# Designing a minibinder against an HhH-GPD domain-containing protein

A loop tryptophan is the most distinctive residue of this site on the target, an HhH-GPD domain-containing protein. The site also offers a leucine on another loop and helices rich in lysine and arginine. The binder, 73 residues long, meets it with two helices. Every structure and outcome here comes from computation, and none from experiment.

Target sequence: MNSTQLKIKDVIDPYMAKTSGLEKFCDRCLRTERWSGNVVLMIVDAAFDSIGLNYFTAIVPKVIKFEEKFVENGRVKNLKDLSDLSHQRVRSMWGNERSWKVAQSVASYLHDLGERENLSDKKAFRFWASNSSLENWKENPIGEIKGVGLTTYQYLRMMGGIDTAMPDKIVRRVIEEILDKADVNMPTKGDLELIRTIDRMAEISRYRPIEICWMAWLVQSEGGRIRMEKYRDVLGRI

Starting binder sequence: EKTKKEKLEQLIKDYNSDYKDLVELLEKALKRAEKENPGNKEKLKEIVKDFRKDAKELKQTYTEMYEEVLKEN

This is the structural model for those sequences.
């Protein structure tokens, strides 16, 4: 390992140490086992997260409310049910029409794909992800959905089993901080550049890109240890 | 199709619901901290400080959404 590689690894290691349970969480994500393997909840999670609310304090509670109101009672059992759910029925839970449209459009596409390929919802989601690409994301049927930007697209790919990163504002900020502390200059300005930089950092430090990405979210939430304790009841589920 | 008034009313309802959720998270965190770290006032202060930051961010996000609706024709 050369001097630059040692600097990056030395700076990243303390960040990773702050995020207990990160490796197991990332394993669950790559196996499409977030939310106990419930693909409906994974799609709702990604769709609700697209509007910029805090993931742990706002999005997770909403996904849990969705589960309680629609999944536990059997009203939404699969992606077809999600795609068919009337907007009026969900409005009392949350009135964000854009997020519901994203959830239902993604669900509709994956259901149709599953019908064409004779796959379950989970297998259809993983099949879509395994055949998706970063470079052509705007031409991907899910990437074309109004309200799905590159960050949401990559988040869906991660939950579908792709070891990658998303280029959101929090991730960019933490990556820039790490590079500055390491006295290393790599491109972070563009979204694709940031994802490629994270790939390079993962190779150097021997962490996975998804681990670096999620570490950034947990650390940027200020003292990841405190927030992890705060959300202990849901951490094994997400 | 929602009117501007209906959109603004829904945002207020959503904000109040989200704020209630945030308070519930705070209460759980404080209860756990007291159980696991009895008498550790610094831990409790950290949790309250974190809550205040989260509450400020929540209000800011909903304020921005509200202002965007006000700017619609």
């Amino acid at each position: 390992m050369n001097s630059t590689q040692l600097k990056i690894k030395d700076v990243i290691d303390p960040y990773m140490a702050k995020t207990s349970g990160l490796e197991k969480f990332c394993d669950r994500c790559l196996r499409t086992e977030r939310w106990s393997g419930n693909v409906v909840l994974m799609i709702v999670d990604a769709a609700f997260d697209s509007i910029g609310l805090n993931y742990f304090t706002a999005i997770v509670p909403k996904v849990i409310k969705f589960e309680e109101k629609f999944v536990e009672n059997g009203r939404v059992k699969n992606l077809k049910d999600l795609s068919d759910l009337s907007h009026q029925r969900v409005r009392s839970m949350w009135g964000n029409e854009r997020s519901w449209k994203v959830a239902q459009s993604v669900a509709s596409y994956l259901h149709d794909l599953g019908e064409r390929e004779n796959l379950s919802d989970k297998k259809a989601f993983r099949f879509w992800a395994s055949n998706s690409s970063l470079e052509n994301w705007k031409e991907n049927p899910i990437g074309e959905i109004k309200g799905v930007g590159l960050t949401t697209y990559q988040y869906l790919r991660m939950m579908g089993g792709i070891d990658t990163a998303m280029p959101d504002k929090i991730v960019r900020r933490v990556i820039e901080e790490i590079l500055d502390k390491a006295d290393v200059n790599m491109p972070t300005k563009g979204d694709l550049e940031l994802i490629r930089t994270i790939d390079r950092m993962a190779e150097i430090s021997r962490y996975r890109p998804i681990e670096i990405c999620w570490m950034a979210w947990l650390v940027q939430s200020e003292g990841g240890r405190i927030r992890m304790e705060k959300y202990r009841d849901v951490l094994g589920r997400i | 199709e929602k009117t501007k008034k209906e959109k603004l009313e829904q945002l207020i309802k959503d904000y109040n619901s989200d704020y209630k959720d945030l308070v519930e998270l705070l209460e759980k965190a404080l209860k756990r901290a007291e159980k696991e770290n009895p008498g550790n006032k610094e831990k409790l202060k950290e949790i309250v400080k974190d809550f205040r930051k989260d509450a400020k961010e929540l209000k800011q996000t909903y304020t921005e959404m509200y202002e965007e609706v006000l700017k619609e024709n």

Each variant is made from, and compared with, the incumbent, meaning the best design so far.

## The first helix

Q: What happens when binder Asp14 is mutated to Leu?

A: The mutation is predicted to impair binding severely. Asp14 rests against target Trp94 and hydrogen-bonds to the backbone of target Gly95. With leucine, the binder cannot be placed reliably, perhaps because a hydrocarbon side chain cannot supply that bond.

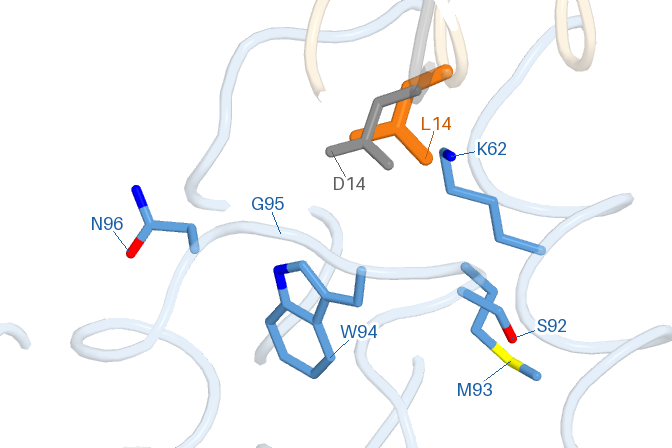
Asp14 to Leu, with the old side chain gray, the new one orange, and target residues including Trp94 and Gly95 blue. Each close-up shows one of several predicted models, with close polar atoms joined by dashes; the description keeps to bonds found in a majority of the models.

Q: How does binder Arg32 to Trp fare?

A: It underperforms in silico. Arg32 forms a salt bridge with target Asp233, hydrogen-bonds to the backbone of target Glu229, and lies against target Arg232 despite their like charges. Tryptophan only leans on Glu229, and binder Glu36 loses its bridge to Arg232. The ring seems a poor trade for these polar links.

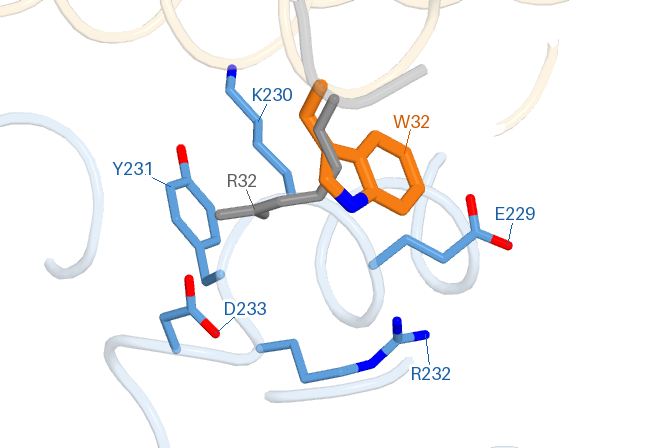
Arg32 to Trp, beside target Glu229, Arg232 and Asp233.

Q: What does binder Asp14 to Asn do?

A: The predicted effect is strongly negative. Asparagine is close to aspartate in shape and can hydrogen-bond, yet no dependable complex emerges. This suggests that the carboxylate itself matters beside target Gly95.

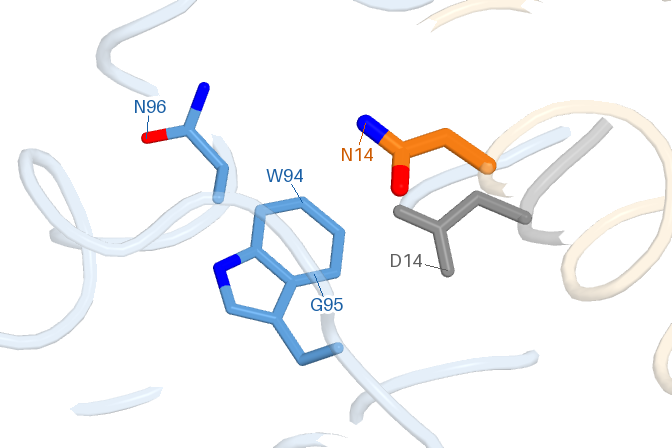
Asp14 to Asn, near target Trp94, Gly95 and Asn96.

Q: And binder Asp14 to Val?

A: This variant underperforms badly in silico, leaving the binder's position uncertain. Valine's branched, nonpolar side chain cannot hydrogen-bond to the target loop, which may explain the loss.

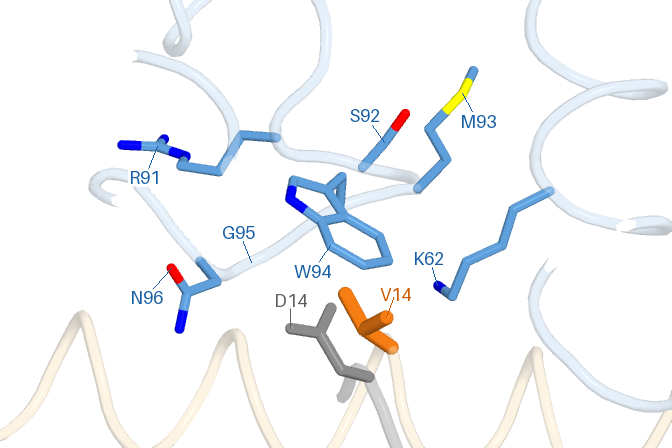
Asp14 to Val, with target Lys62 and Arg91 through Asn96.

Q: What comes of binder Asp14 to Ala?

A: Predicted binding is greatly impaired, and no convincing arrangement is found. Alanine is small and suits a helix, so losing aspartate's contacts with target Trp94 and Gly95 is a likelier cause than crowding.

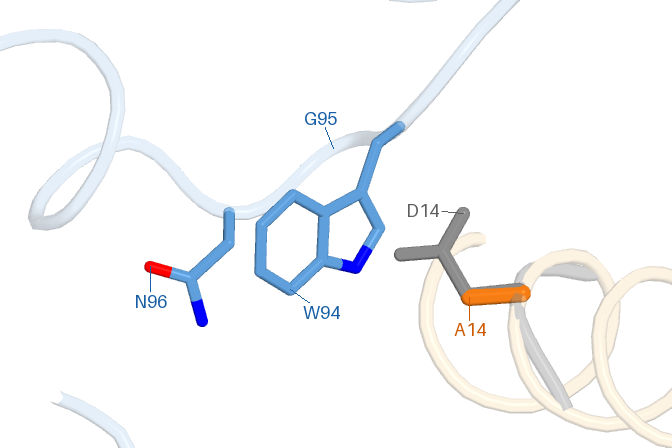
Asp14 to Ala, overlaid on the incumbent's pose near target Trp94 and Gly95.

## Around target Thr57

Q: How does the design respond to binder Leu25 to Asn?

A: It underperforms by a wide margin in silico. Leu25, on the first helix, sits against target Thr57, whereas the asparagine variant has no reliable placement. A polar amide probably cannot replace leucine's nonpolar contact.

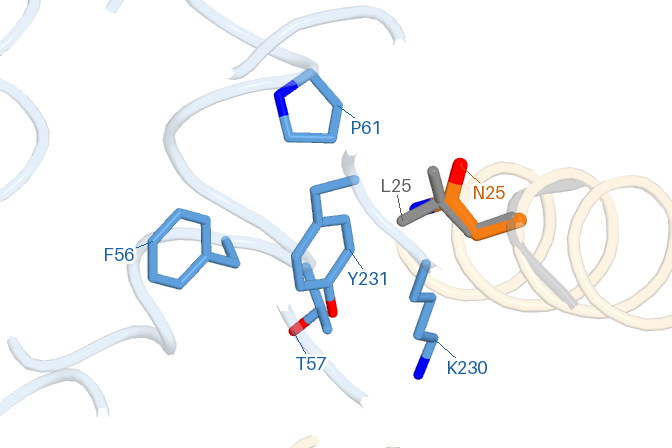
Leu25 to Asn, superimposed on the incumbent's pose beside target Thr57, Pro61 and Tyr231.

Q: On the second helix, what does binder Asp54 to Leu do?

A: It is predicted to impair binding sharply. Asp54 touches target Thr57 and forms salt bridges with target Arg227 and Lys230. Leucine cannot pair with either charge, a plausible reason why the modelled complex becomes uncertain.

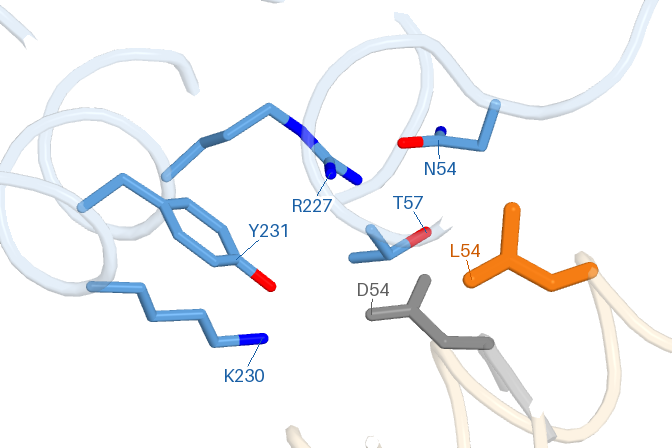
Asp54 to Leu, among target Thr57, Arg227 and Lys230.

Q: What about binder Leu25 to Asp?

A: The predicted effect is heavily negative, with no trustworthy fit to inspect. Like asparagine, aspartate replaces the greasy surface facing target Thr57 with a polar one, so the position appears to need hydrophobic character. The starting design remains the incumbent.

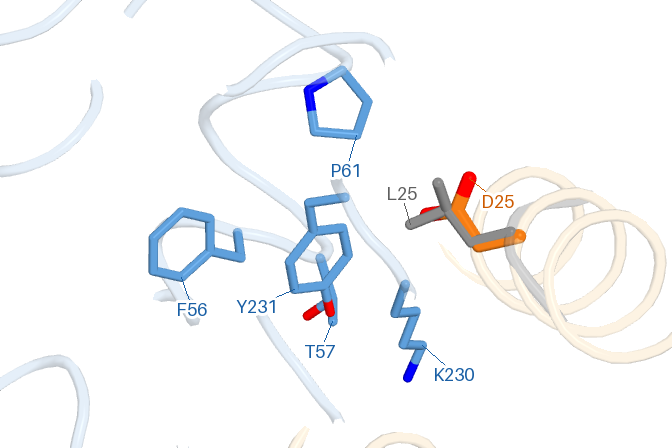
Leu25 to Asp, laid onto the incumbent's pose near target Phe56, Thr57 and Tyr231.

## The leucine and tryptophan loops

Q: What follows from binder Thr61 to Lys?

A: The mutation is predicted to improve binding, and this variant becomes the incumbent. Thr61, on the second helix, contacts target Leu53. Lysine keeps that contact and adds a hydrogen bond to the backbone of target Ile51, while binder Tyr62 gains one to target Trp94. Lysine's long carbon chain may suit the leucine while carrying its amine to the backbone.

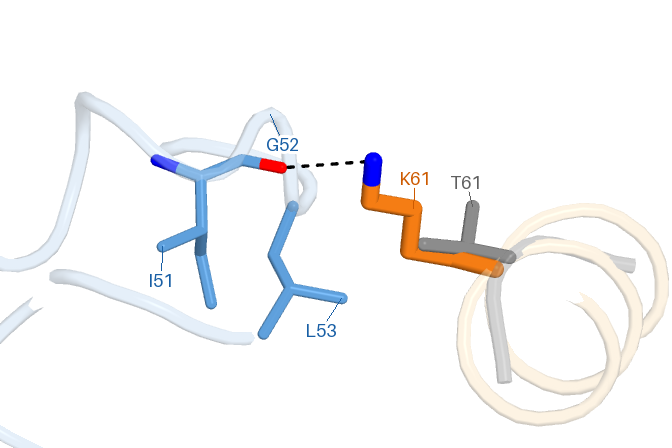
Thr61 to Lys, beside target Ile51, Gly52 and Leu53.

Q: With Lys61 in place, how does binder Tyr62 to Leu fare?

A: It underperforms severely in silico. Tyr62 lies against target Leu53 and hydrogen-bonds to target Trp94, and with leucine the binder finds no settled position. Ring and hydroxyl vanish together, so either could be the important loss.

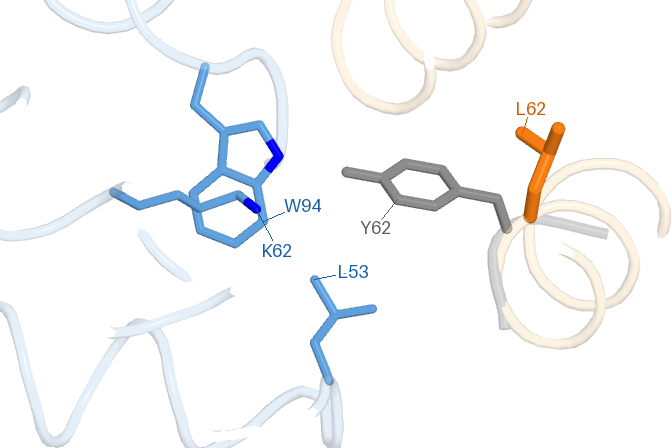
Tyr62 to Leu, overlaid on the incumbent's pose with target Leu53, Lys62 and Trp94.

Q: What is the effect of binder Asp14 to Tyr?

A: The predicted effect is strongly negative. Tyrosine still touches target Trp94 and bonds to the Gly95 backbone, even adding a bond to the backbone of target Arg91. Binder Asp50 and Met65 also gain contacts, but binder Gln10 leaves Gly95 and binder Tyr62 loses its bond to Trp94. These mixed changes do not readily explain so large a drop.

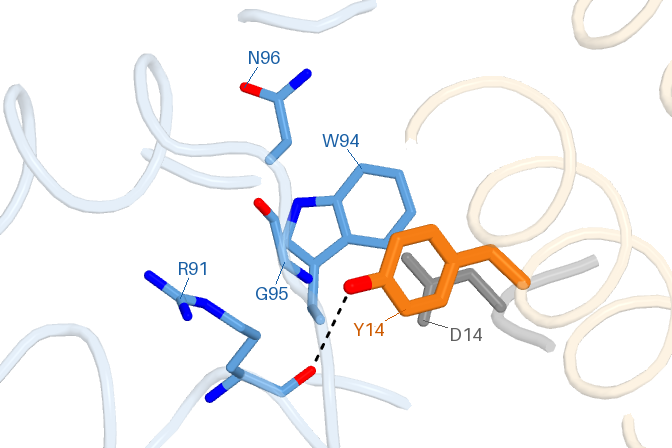
Asp14 to Tyr, against target Arg91, Trp94 and Gly95.

## The edges of the interface

Q: What happens with binder Lys28 to His?

A: Predicted binding is greatly impaired, and the binder's placement becomes unreliable. Lys28, on the first helix, has no consistent contact with the target, so contacts leave this result unexplained.

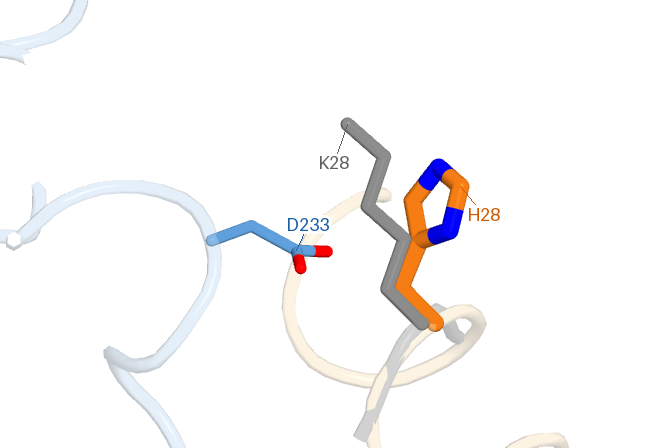
Lys28 to His, superimposed on the incumbent's pose near target Asp233.

Q: How does binder Gln10 to His compare?

A: It underperforms the incumbent in silico. Glutamine rests on target Gly95, whereas histidine meets target Arg91 instead. Binder Asp50 gains contact with target Arg227, but binder Tyr62 loses its hydrogen bond to target Trp94, hinting at a poorer fit along that loop.

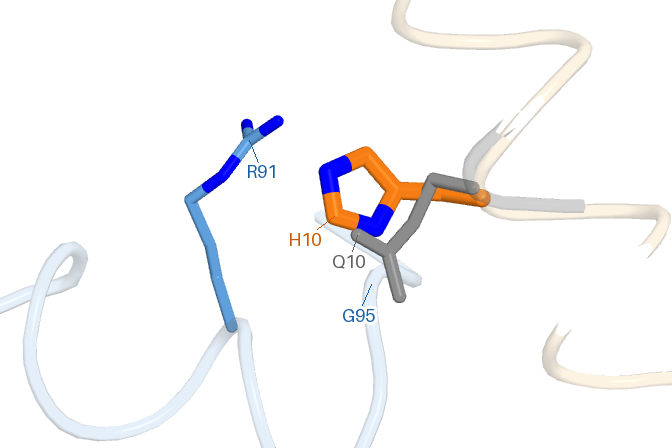
Gln10 to His, with target Arg91 and Gly95.

## Along the middle of the helices

Q: What does binder Asp54 to Gly do?

A: The predicted effect is negative. The salt bridges to target Arg227 and Lys230 disappear, binder Arg32 and Lys43 lose their links to target Glu229, and binder Glu46 parts from target Ile226. As with leucine here, the missing charge is a likely cause, and glycine may also loosen the helix.

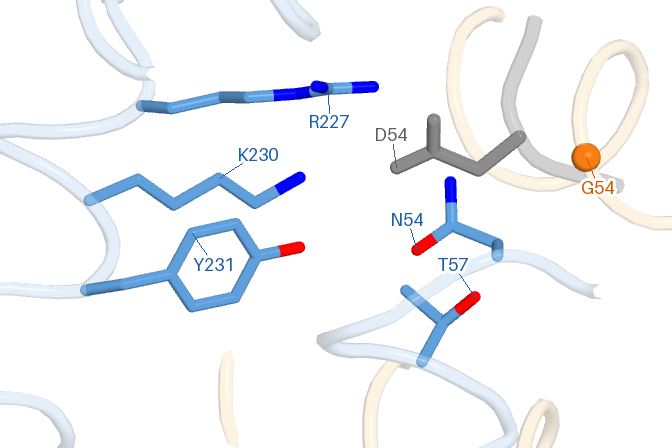
Asp54 to Gly, near target Thr57, Arg227 and Lys230.

Q: What comes of binder Asp18 to His?

A: This variant far outperforms the incumbent in silico and replaces it. Asp18, on the first helix, forms a salt bridge with target Lys62, whereas histidine nestles among target Leu53, Ala58, Lys62 and Trp94. Binder Ser17 switches its hydrogen bond from target Lys65 to Lys62, and binder Asp21 gains a bridge to Lys62. The ring seems to fill a partly nonpolar hollow while its neighbours satisfy the lysine, outweighing the packing lost at binder Lys2 and Asp14.

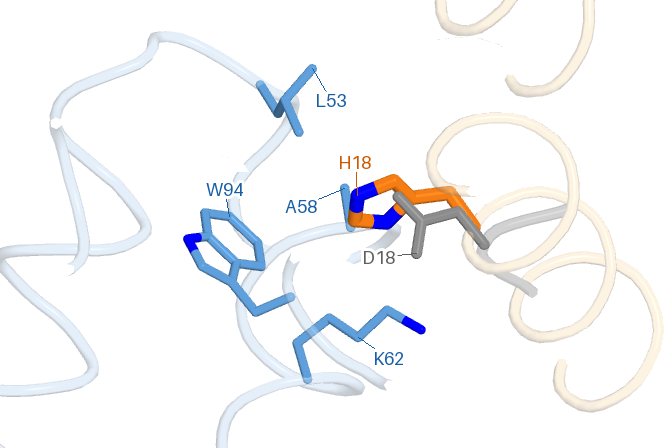
Asp18 to His, among target Leu53, Ala58, Lys62 and Trp94.

Q: With His18 carried forward, what about binder Leu44 to Lys?

A: The predicted effect is about neutral, and the incumbent stays. Neither side chain at this second-helix position steadily touches the target. Elsewhere, binder Asp50 gains a salt bridge to target Lys230 while binder Ala29 loses contact with it.

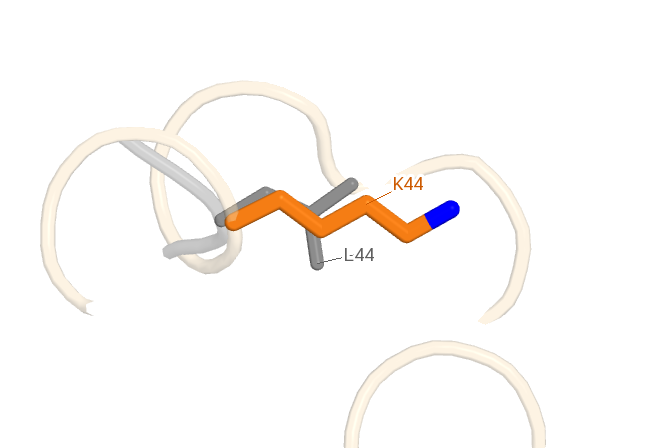
Leu44 to Lys, with no target residue near enough to draw.

## The whole interface

The best design combines Thr61 to Lys with Asp18 to His. It far outperforms the start in silico, and its interface is predicted with confidence.

Final binder sequence: EKTKKEKLEQLIKDYNSHYKDLVELLEKALKRAEKENPGNKEKLKEIVKDFRKDAKELKQKYTEMYEEVLKEN

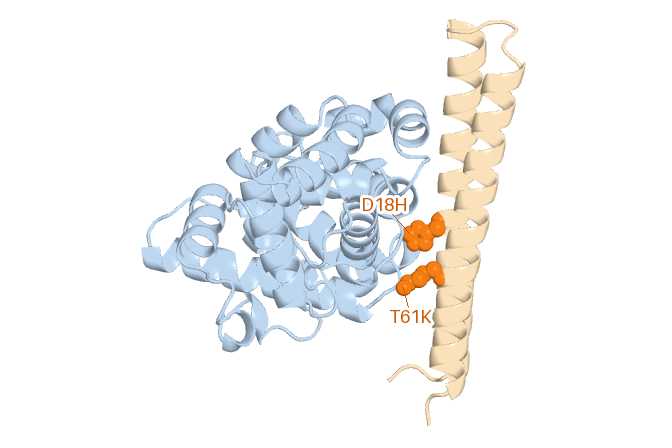
The final complex, with the target pale blue, the binder pale orange, and binder His18 and Lys61 as orange spheres.

On the binder's first helix, the predictions favor histidine at position 18, between target Leu53 and Trp94, with Ser17 and Asp21 engaging target Lys62. They favor aspartate at 14, beside the target Gly95 backbone, over every replacement tried. Position 25 appears to need a hydrophobic side chain, and its leucine finally rests against target Tyr231. Arginine at 32 pairs with target Asp233.

On the second helix, they favor an acid at 54 facing target Arg227, and Lys61 and Tyr62 alongside Met65 over target Leu53. The hydrogen bonds seen when Lys61 arrives are absent from the final model, so packing may be the more lasting contribution there.

The predictions argue against removing the acids at binder positions 14 and 54, making 25 polar, shrinking Tyr62 to leucine, or placing tryptophan at 32 or histidine at 10. Even binder Lys28, with no steady target contact, is better kept than changed to histidine.